# Changing a nanobody against a tRNA ligase phosphodiesterase domain

The target was a tRNA ligase phosphodiesterase domain-containing protein from an unclassified Trichocoleus.

Target sequence, possibly a single domain: MKGILWARLQSNLLLNPLYPNGQPHHITLRYGADRRWWFWLEGVHFVAVAQELAHNRRVQAIAVQLPWWVKILCTNPHPHITLSWIDGAKAKESNEMLSQPHTSFPIRLAVECRIEFKLFHD

Starting nanobody, numbered sequentially along the chain: QVQLVESGGGSVQAGGSLRLSCAASGQTLSNYNVGWFRQAPGKEREGVAALNQSGGGTYYADSVKGRFTVSLDNAKNTVYLQMNSLKPEDTALYYCAAVNRRAGSAGNPGGGIYWGQGTQVTVSA

Here is the predicted structure of the unmutated complex.
């Protein structure tokens, strides 16, 4: 049972999108995870801290700091919430954007999260 | 902080039963999800059973379904793993782990996943 372990946002972020597509939804923790290893974490709540509002010419994302015990679950070196993107771009481009030079604004917001598991296939 | 102590391990012949206990102190387990894991010599640690108190119910690995049962006794603040019809392949060091359903915020060292030290189960043919 493969899928995505993610943290679903539990509150609205009052941040203006730059681009016409997307909405803040989740923080990916592990892509291609096996649910039997992670089932016991489903429904756990935690708070992340949004620390950076970042963008390039294609995507806009919010970089977050995770609690240490959540960070060790996360395979992404730059945990984030994708906020918006231009036509023809994809939300996954946030990973590359955050690893390279980009436009950055410091922010500090509490982000309520709930751990969920999204199956790839039925 | 919660501390977890496993007990109830031992040696048993194949077909036998054992009940493992994971006793918690410091915090009540009613607010926690609890997982049972095992590690056999030369193998990686694997998930065996879990109690998800965040609406998920119970989970069992395919290798133990119908033989193992996880339960919680709130009065004793203890999670049990009832292991029936034991096989030599069940020989391993068994661990419990707990995570608070409402773990702390970023930068708060009070939250986390808590592990017990383990209890040995040995099943002879």
């Amino acid at each position: 049972m493969k899928g995505i372990l993610w943290a679903r946002l539990q509150s609205n972020l009052l941040l203006n999108p730059l681009y016409p597509n997307g909405q803040p939804h989740h923080i990916t923790l592990r892509y291609g995870a096996d649910r039997r290893w992670w089932f016991w974490l489903e429904g756990v709540h935690f708070v992340a801290v949004a620390q950076e509002l970042a963008h390039n010419r294609r995507v806009q994302a919010i970089a977050v700091q995770l609690p240490w015990w959540v960070k060790i679950l996360c395979t992404n070196p730059h945990p984030h919430i994708t906020l918006s993107w231009i036509d023809g771009a994809k939300a996954k481009e946030s990973n590359e954007m955050l690893s390279q030079p980009h436009t950055s604004f410091p922010i500090r917001l509490a982000v309520e999260c709930r751990i969920e598991f999204k199956l790839f296939h039925d | 902080q919660v501390q977890l102590v496993e007990s109830g391990g031992g040696s048993v012949q194949a077909g036998g039963s054992l009940r493992l206990s994971c006793a918690a102190s410091g915090q009540t387990l009613s607010n926690y999800n609890v997982g049972w894991f095992r590690q056999a010599p030369g193998k990686e640690r694997e998930g065996v059973a879990a109690l998800n108190q965040s609406g998920g119910g119970t989970y069992y690995a395919d290798s133990v379904k119908g033989r193992f049962t996880v339960s919680l006794d709130n009065a004793k603040n203890t999670v049990y793993l009832q292991m029936n019809s034991l096989k030599p392949e069940d020989t391993a060091l068994y661990y419990c782990a707990a995570v608070n359903r409402r773990a702390g915020s970023a930068g708060n060292p009070g939250g986390g996943i808590y592990w017990g030290q383990g209890t040995q189960v040995t099943v002879s043919a």

All structures and binding effects were computed, not measured.

## Round 1

The binder was modified through Gly56Lys, and its predicted affinity held about steady. In CDR2, Gly56 had only grazed target Phe39, whereas lysine rested against it. The added contact brought no clear benefit, so the starting design remained the current lead.

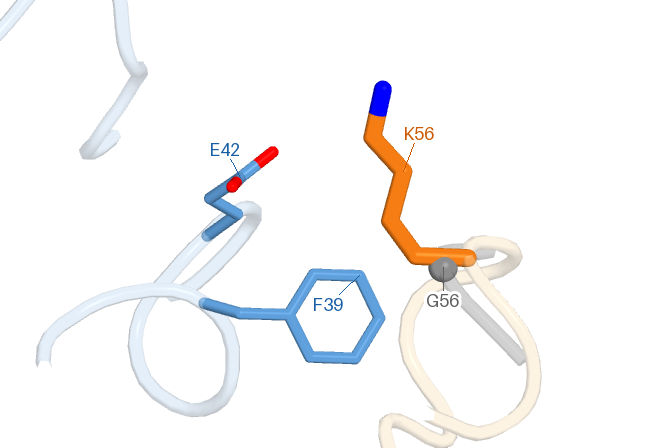
Gly56Lys by target Phe39 and Glu42, with the old side chain gray, the new one orange and target residues blue. These views use one predicted model apiece and draw its polar contacts as dashes; some don't hold up in repeat predictions, and the text doesn't count them.

## Round 2

The predicted effect of Gly56Asp, Ala98Ile and Gly112Ala on binding was negative. These small CDR2 and CDR3 residues had brushed the target's aromatic Phe39, Trp40, Trp68 and Trp69. Extra bulk or charge may have fitted poorly there, but the variant could not be placed reliably and was dropped.

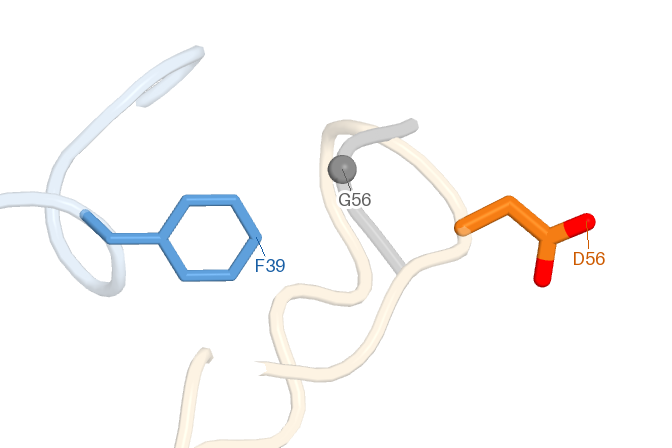
Gly56Asp near target Phe39, overlaid on the lead's pose.

## Round 3

Asn100Asp, Ser105Thr and Ala106Tyr, all in CDR3, seemed to hurt predicted binding badly. Binder Asn100 had skimmed target Val44, and binder Ser105 had leaned on target Val47. Ala106 had hydrogen-bonded to that valine's backbone while nestling against target Val49, Gln65, Leu66 and Pro67. Tyrosine may have been too large for this niche, although no dependable structure emerged to show it.

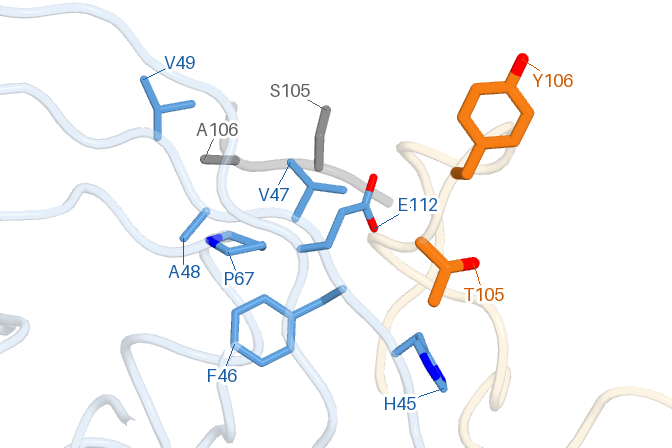
Ala106Tyr and Ser105Thr overlaid near target Val47, Val49 and Pro67.

## Round 4

With Asn52Asp, Gly56Asp and Val99Phe, the binder's predicted affinity fell sharply. Asn52 in CDR2 had hydrogen-bonded to the target backbone at Phe39 and Glu42, while Val99 in CDR3 had sat among target Trp40, Leu41, Val44 and Trp69. Aspartate lacks asparagine's side-chain hydrogen-bond donor, and phenylalanine needs more room than valine. Either could have contributed, but the variant's binding mode was uncertain.

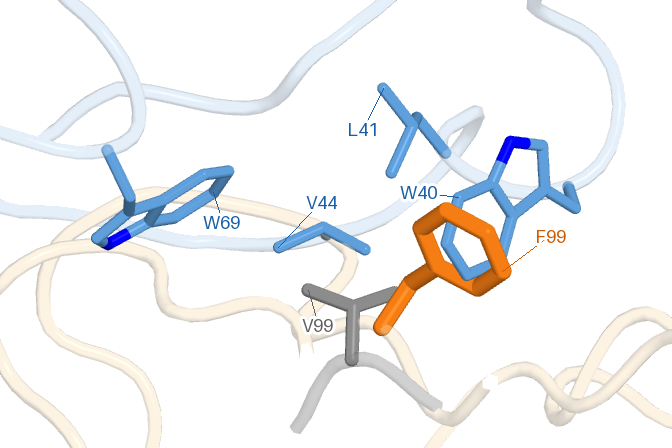
Val99Phe overlaid among target Trp40, Leu41, Val44 and Trp69.

## Round 5

The computed effect of Ser54Gly, Gly57Pro and Arg101Lys on binding was positive. In CDR2, position 54 loosened its contact with target Gly43, while position 57 went from grazing target Phe39 to resting on target Glu42. In CDR3, Lys101 kept arginine's backbone hydrogen bond with target His45.

Elsewhere, binder Asn33 and Gly47 gained hydrogen bonds to the target backbone at Glu42 and Arg36, respectively, and binder Phe37 met target Phe39. Some packing by binder Asn33, Glu46 and Asn52 was lost. Flexible glycine and rigid proline may have reshaped CDR2, though no change was tested alone. All three were carried forward in the current lead.

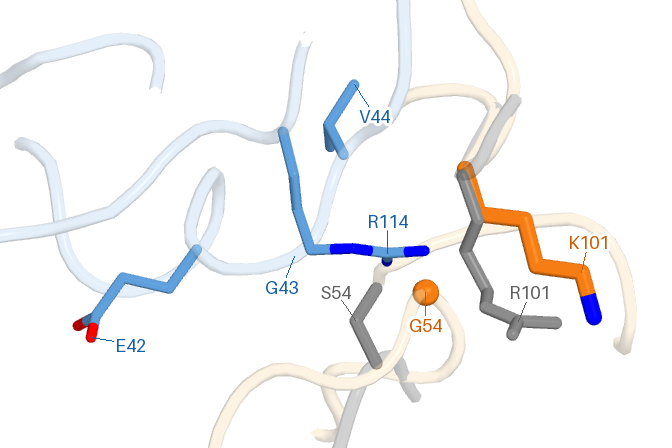
Ser54Gly and Arg101Lys with target Glu42, Gly43, Val44 and Arg114.

## Round 6

Gly55Asn, Tyr59Pro and Ala103Asp appeared very harmful to predicted binding. In CDR2, Gly55 had made only glancing contact, but Tyr59 had lain against target Met1 and Phe39. Ala103 in CDR3 had hydrogen-bonded through its backbone to target His45 and Trp69, and pressed against the tryptophan. No reliable complex emerged; losing an aromatic ring and putting a charge beside a nonpolar surface were both plausible costs.

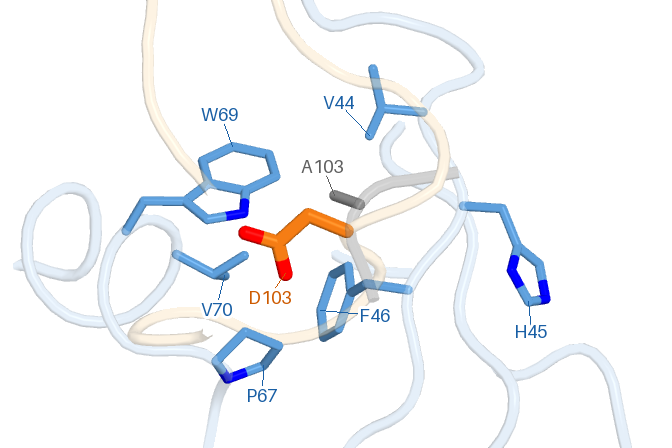
Ala103Asp overlaid near target His45, Phe46 and Trp69.

## Round 7

After Gly35Asn, Gly55Leu and Ile113Val, the binder's expected affinity dropped steeply. Gly35 in CDR1 had lightly touched target Trp40, and Ile113 in CDR3 had packed against it, while binder Gly55 bordered target Gly43 and Arg114. Adding bulk at 35 and trimming it at 113 might have spoiled the fit around the tryptophan, but the new contacts could not be established.

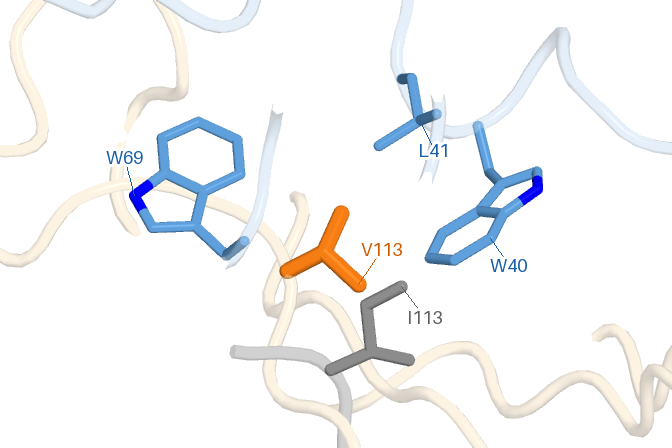
Ile113Val with target Trp40, Leu41 and Trp69.

## Round 8

The modelled effect of Gly56Leu, Ala103Ile and Gly112Ile on binding was strongly negative. The glycines had skirted the target, Gly56 at target Glu42 and Gly43, and Gly112 at target Trp68 and Trp69. A branched isoleucine at 103 could have pushed CDR3 away from its backbone partner, target His45, though the variant's placement was too uncertain to tell.

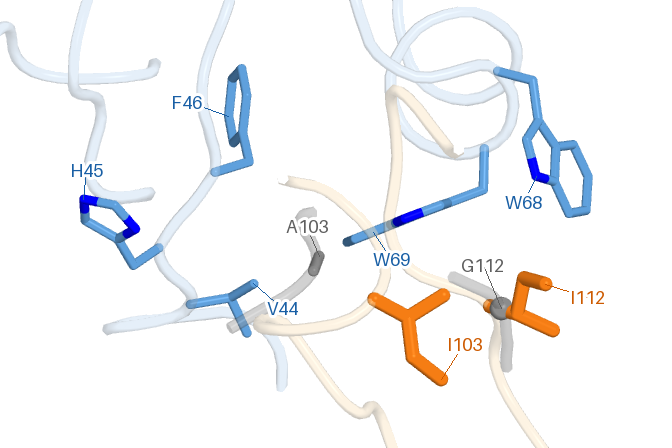
Ala103Ile and Gly112Ile overlaid near target His45, Trp68 and Trp69.

## Round 9

Asn108Arg seemed to help predicted binding. Neither side chain at this CDR3 position made lasting contact with the target. Nearby, however, binder Ala106 gained contact with target Ala48, and the backbone of binder Gly110 formed a hydrogen bond to target Trp68. The benefit was therefore probably indirect, arising from how the loop settled. Arg108 joined the current lead.

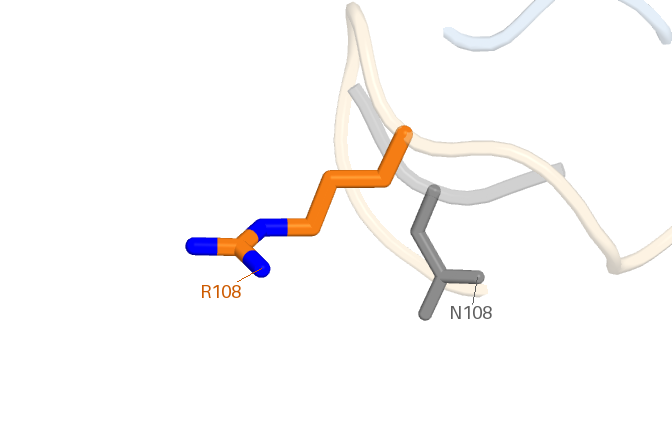
Asn108Arg, with no target residue close enough to draw.

## Round 10

Ile113Leu left the binder's predicted affinity about level. Isoleucine had contacted target Trp40, and leucine, equally large and nonpolar, also reached target Trp69. Binder Arg45 met target Trp37, and target Val44 traded contact with binder Asn33 for binder Val99. These shifts apparently amounted to an equivalent fit, and the current lead kept Ile113.

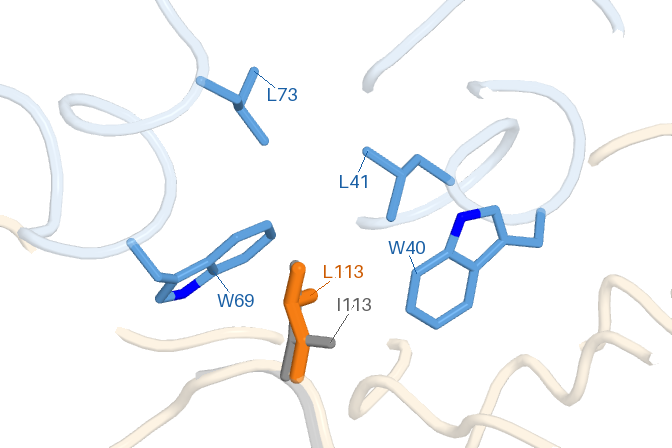
Ile113Leu with target Trp40, Leu41 and Trp69.

## Round 11

The predicted effect of Asn52Trp on binding was severely negative. Binder Asn52 had hydrogen-bonded to the backbone of target Phe39 and lain against target Trp40. The variant found no convincing placement, suggesting that a bulky ring could not replace the compact amide, even beside aromatic target residues.

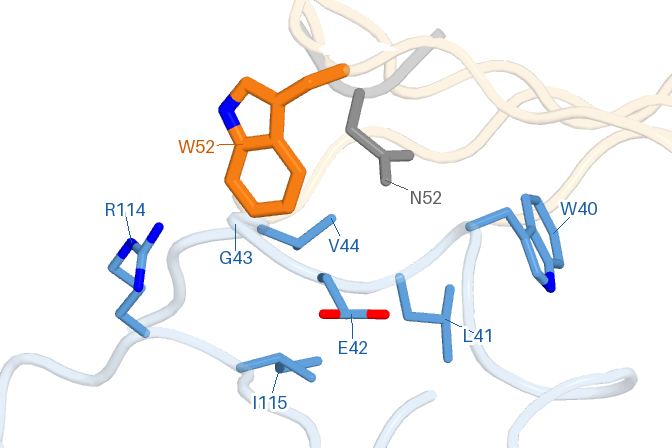
Asn52Trp overlaid near target Trp40, Leu41 and Glu42.

## Round 12

Tyr59Leu seemed to weaken predicted binding greatly. The CDR2 tyrosine had rested against target Arg35 and Phe39, both types of side chain that pair well with an aromatic ring. Leucine's contacts could not be assigned, but this isolated change suggested that hydrophobicity alone was not enough.

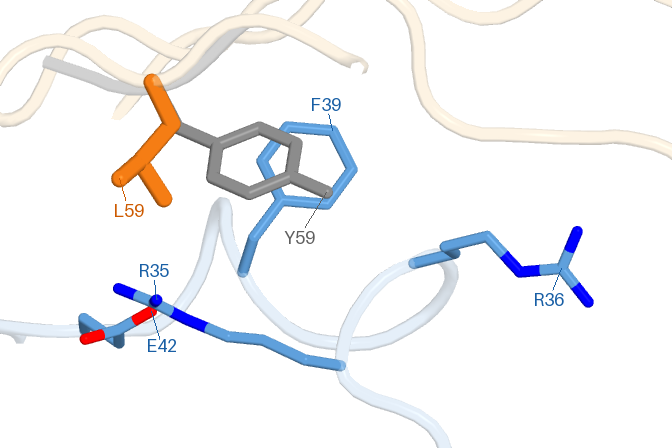
Tyr59Leu overlaid near target Arg35 and Phe39.

## Round 13

With Tyr59Met, Arg102Gln and Ala106Ser, computed affinity fell far below that of the current lead. Methionine, like leucine, removed the ring beside target Arg35 and Phe39. Serine added a hydroxyl at a snug, largely nonpolar site, while binder Arg102 had merely brushed target His45. Without a trustworthy structure or separate tests, their contributions remained unclear.

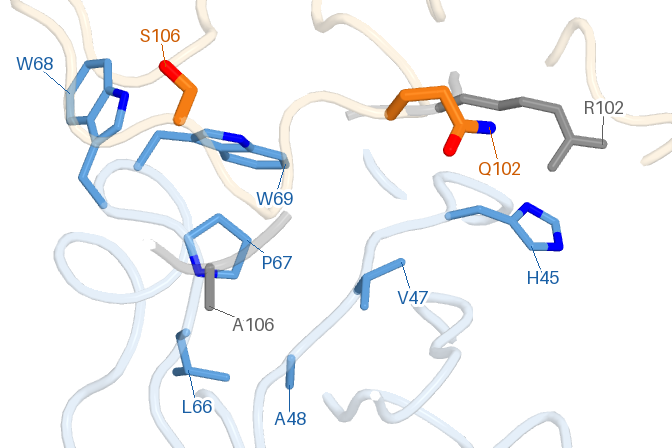
Ala106Ser and Arg102Gln overlaid near target His45, Val47 and Pro67.

## Round 14

The expected effect of Gly56His, Pro57Tyr and Ala98Glu on binding was heavily negative. Binder Pro57 had leaned on target Glu42, with Gly56 alongside, and binder Ala98 had grazed target Trp40. The new arrangement was unresolved, but losing proline's constraint on CDR2 or adding charge at the base of CDR3 may have been costly.

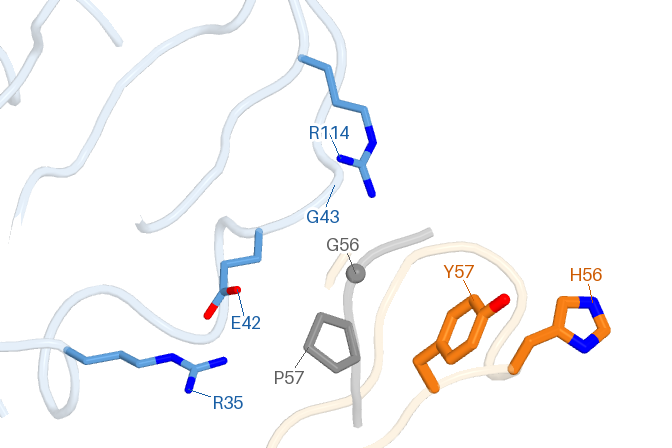
Pro57Tyr and Gly56His overlaid near target Arg35, Glu42 and Gly43.

## Round 15

Lys101Arg, Gly107Tyr and Gly112Pro appeared to damage predicted binding severely. Arg101 kept the backbone bond to target His45. Where the CDR3 glycines had made only faint contact, Tyr107 now lay against target Trp68 and Pro112 against target Trp69. However, binder Val99 exchanged target Trp69 for Val44, and binder Asn33 and Asn52 lost their packing on target Val44 and Trp40, respectively. The new contacts may have displaced more useful ones.

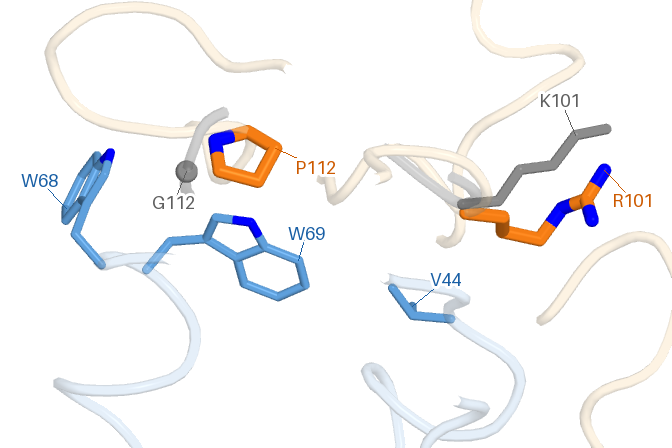
Lys101Arg and Gly112Pro with target Val44, Trp68 and Trp69.

## Round 16

The binder was altered through Gly104Leu, and its predicted affinity plunged. Gly104 in CDR3 had shared a backbone hydrogen bond with target Val47. Leucine instead packed along target His45, Phe46 and Val47, and binder Arg102 gained a salt bridge to target Glu112. Yet binder Ala103 lost its hydrogen bond to target Trp69, and binder Ala106 lost contact with target Ala48 and Val49. Close backbone pairing apparently mattered more than added side-chain contact.

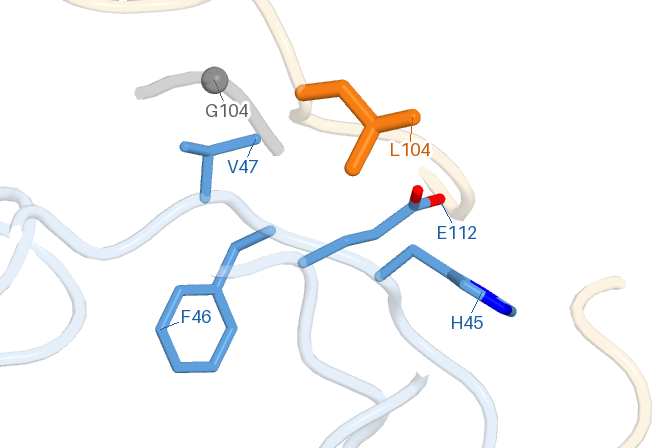
Gly104Leu with target His45, Phe46, Val47 and Glu112.

## The resulting design

The best design came from round 9 and carried Ser54Gly, Gly57Pro, Arg101Lys and Asn108Arg. It was predicted to bind far better than the start, with moderate confidence in the modelled interface.

Final sequence: QVQLVESGGGSVQAGGSLRLSCAASGQTLSNYNVGWFRQAPGKEREGVAALNQGGGPTYYADSVKGRFTVSLDNAKNTVYLQMNSLKPEDTALYYCAAVNKRAGSAGRPGGGIYWGQGTQVTVSA

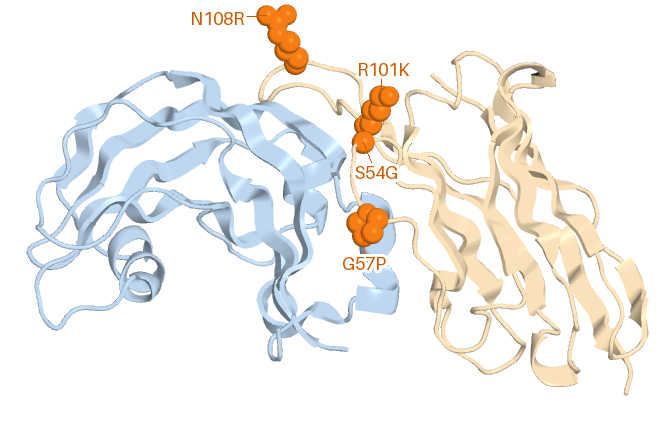
The final complex, with the target pale blue, the binder pale orange and changed side chains as orange spheres.

## What this target wants

The predictions favored a nonpolar cradle for target Trp40, built from binder Phe37, Ala50, Ala97, Val99 and Ile113, with leucine about as suitable at 113. Beside it, compact amides at binder Asn33 and Asn52 bonded to the target backbone, and aromatic Tyr59 covered target Arg35 and Phe39.

They also favored close pairing of the CDR3 backbone with target His45 and Val47, through binder Lys101 and the small Ala103, Gly104 and Ala106. Binder Gly54, Pro57 and Lys101 helped as a group, and Arg108 helped without steady target contact, perhaps by shaping the loops.

The clearest changes to avoid were tryptophan at binder position 52 and leucine at 59 or 104. Combined changes also cautioned, less directly, against bulk or polarity at 99, 103 and 106. Overall, the predictions favored preserving the tryptophan cradle and the backbone pairing over adding contacts at their expense.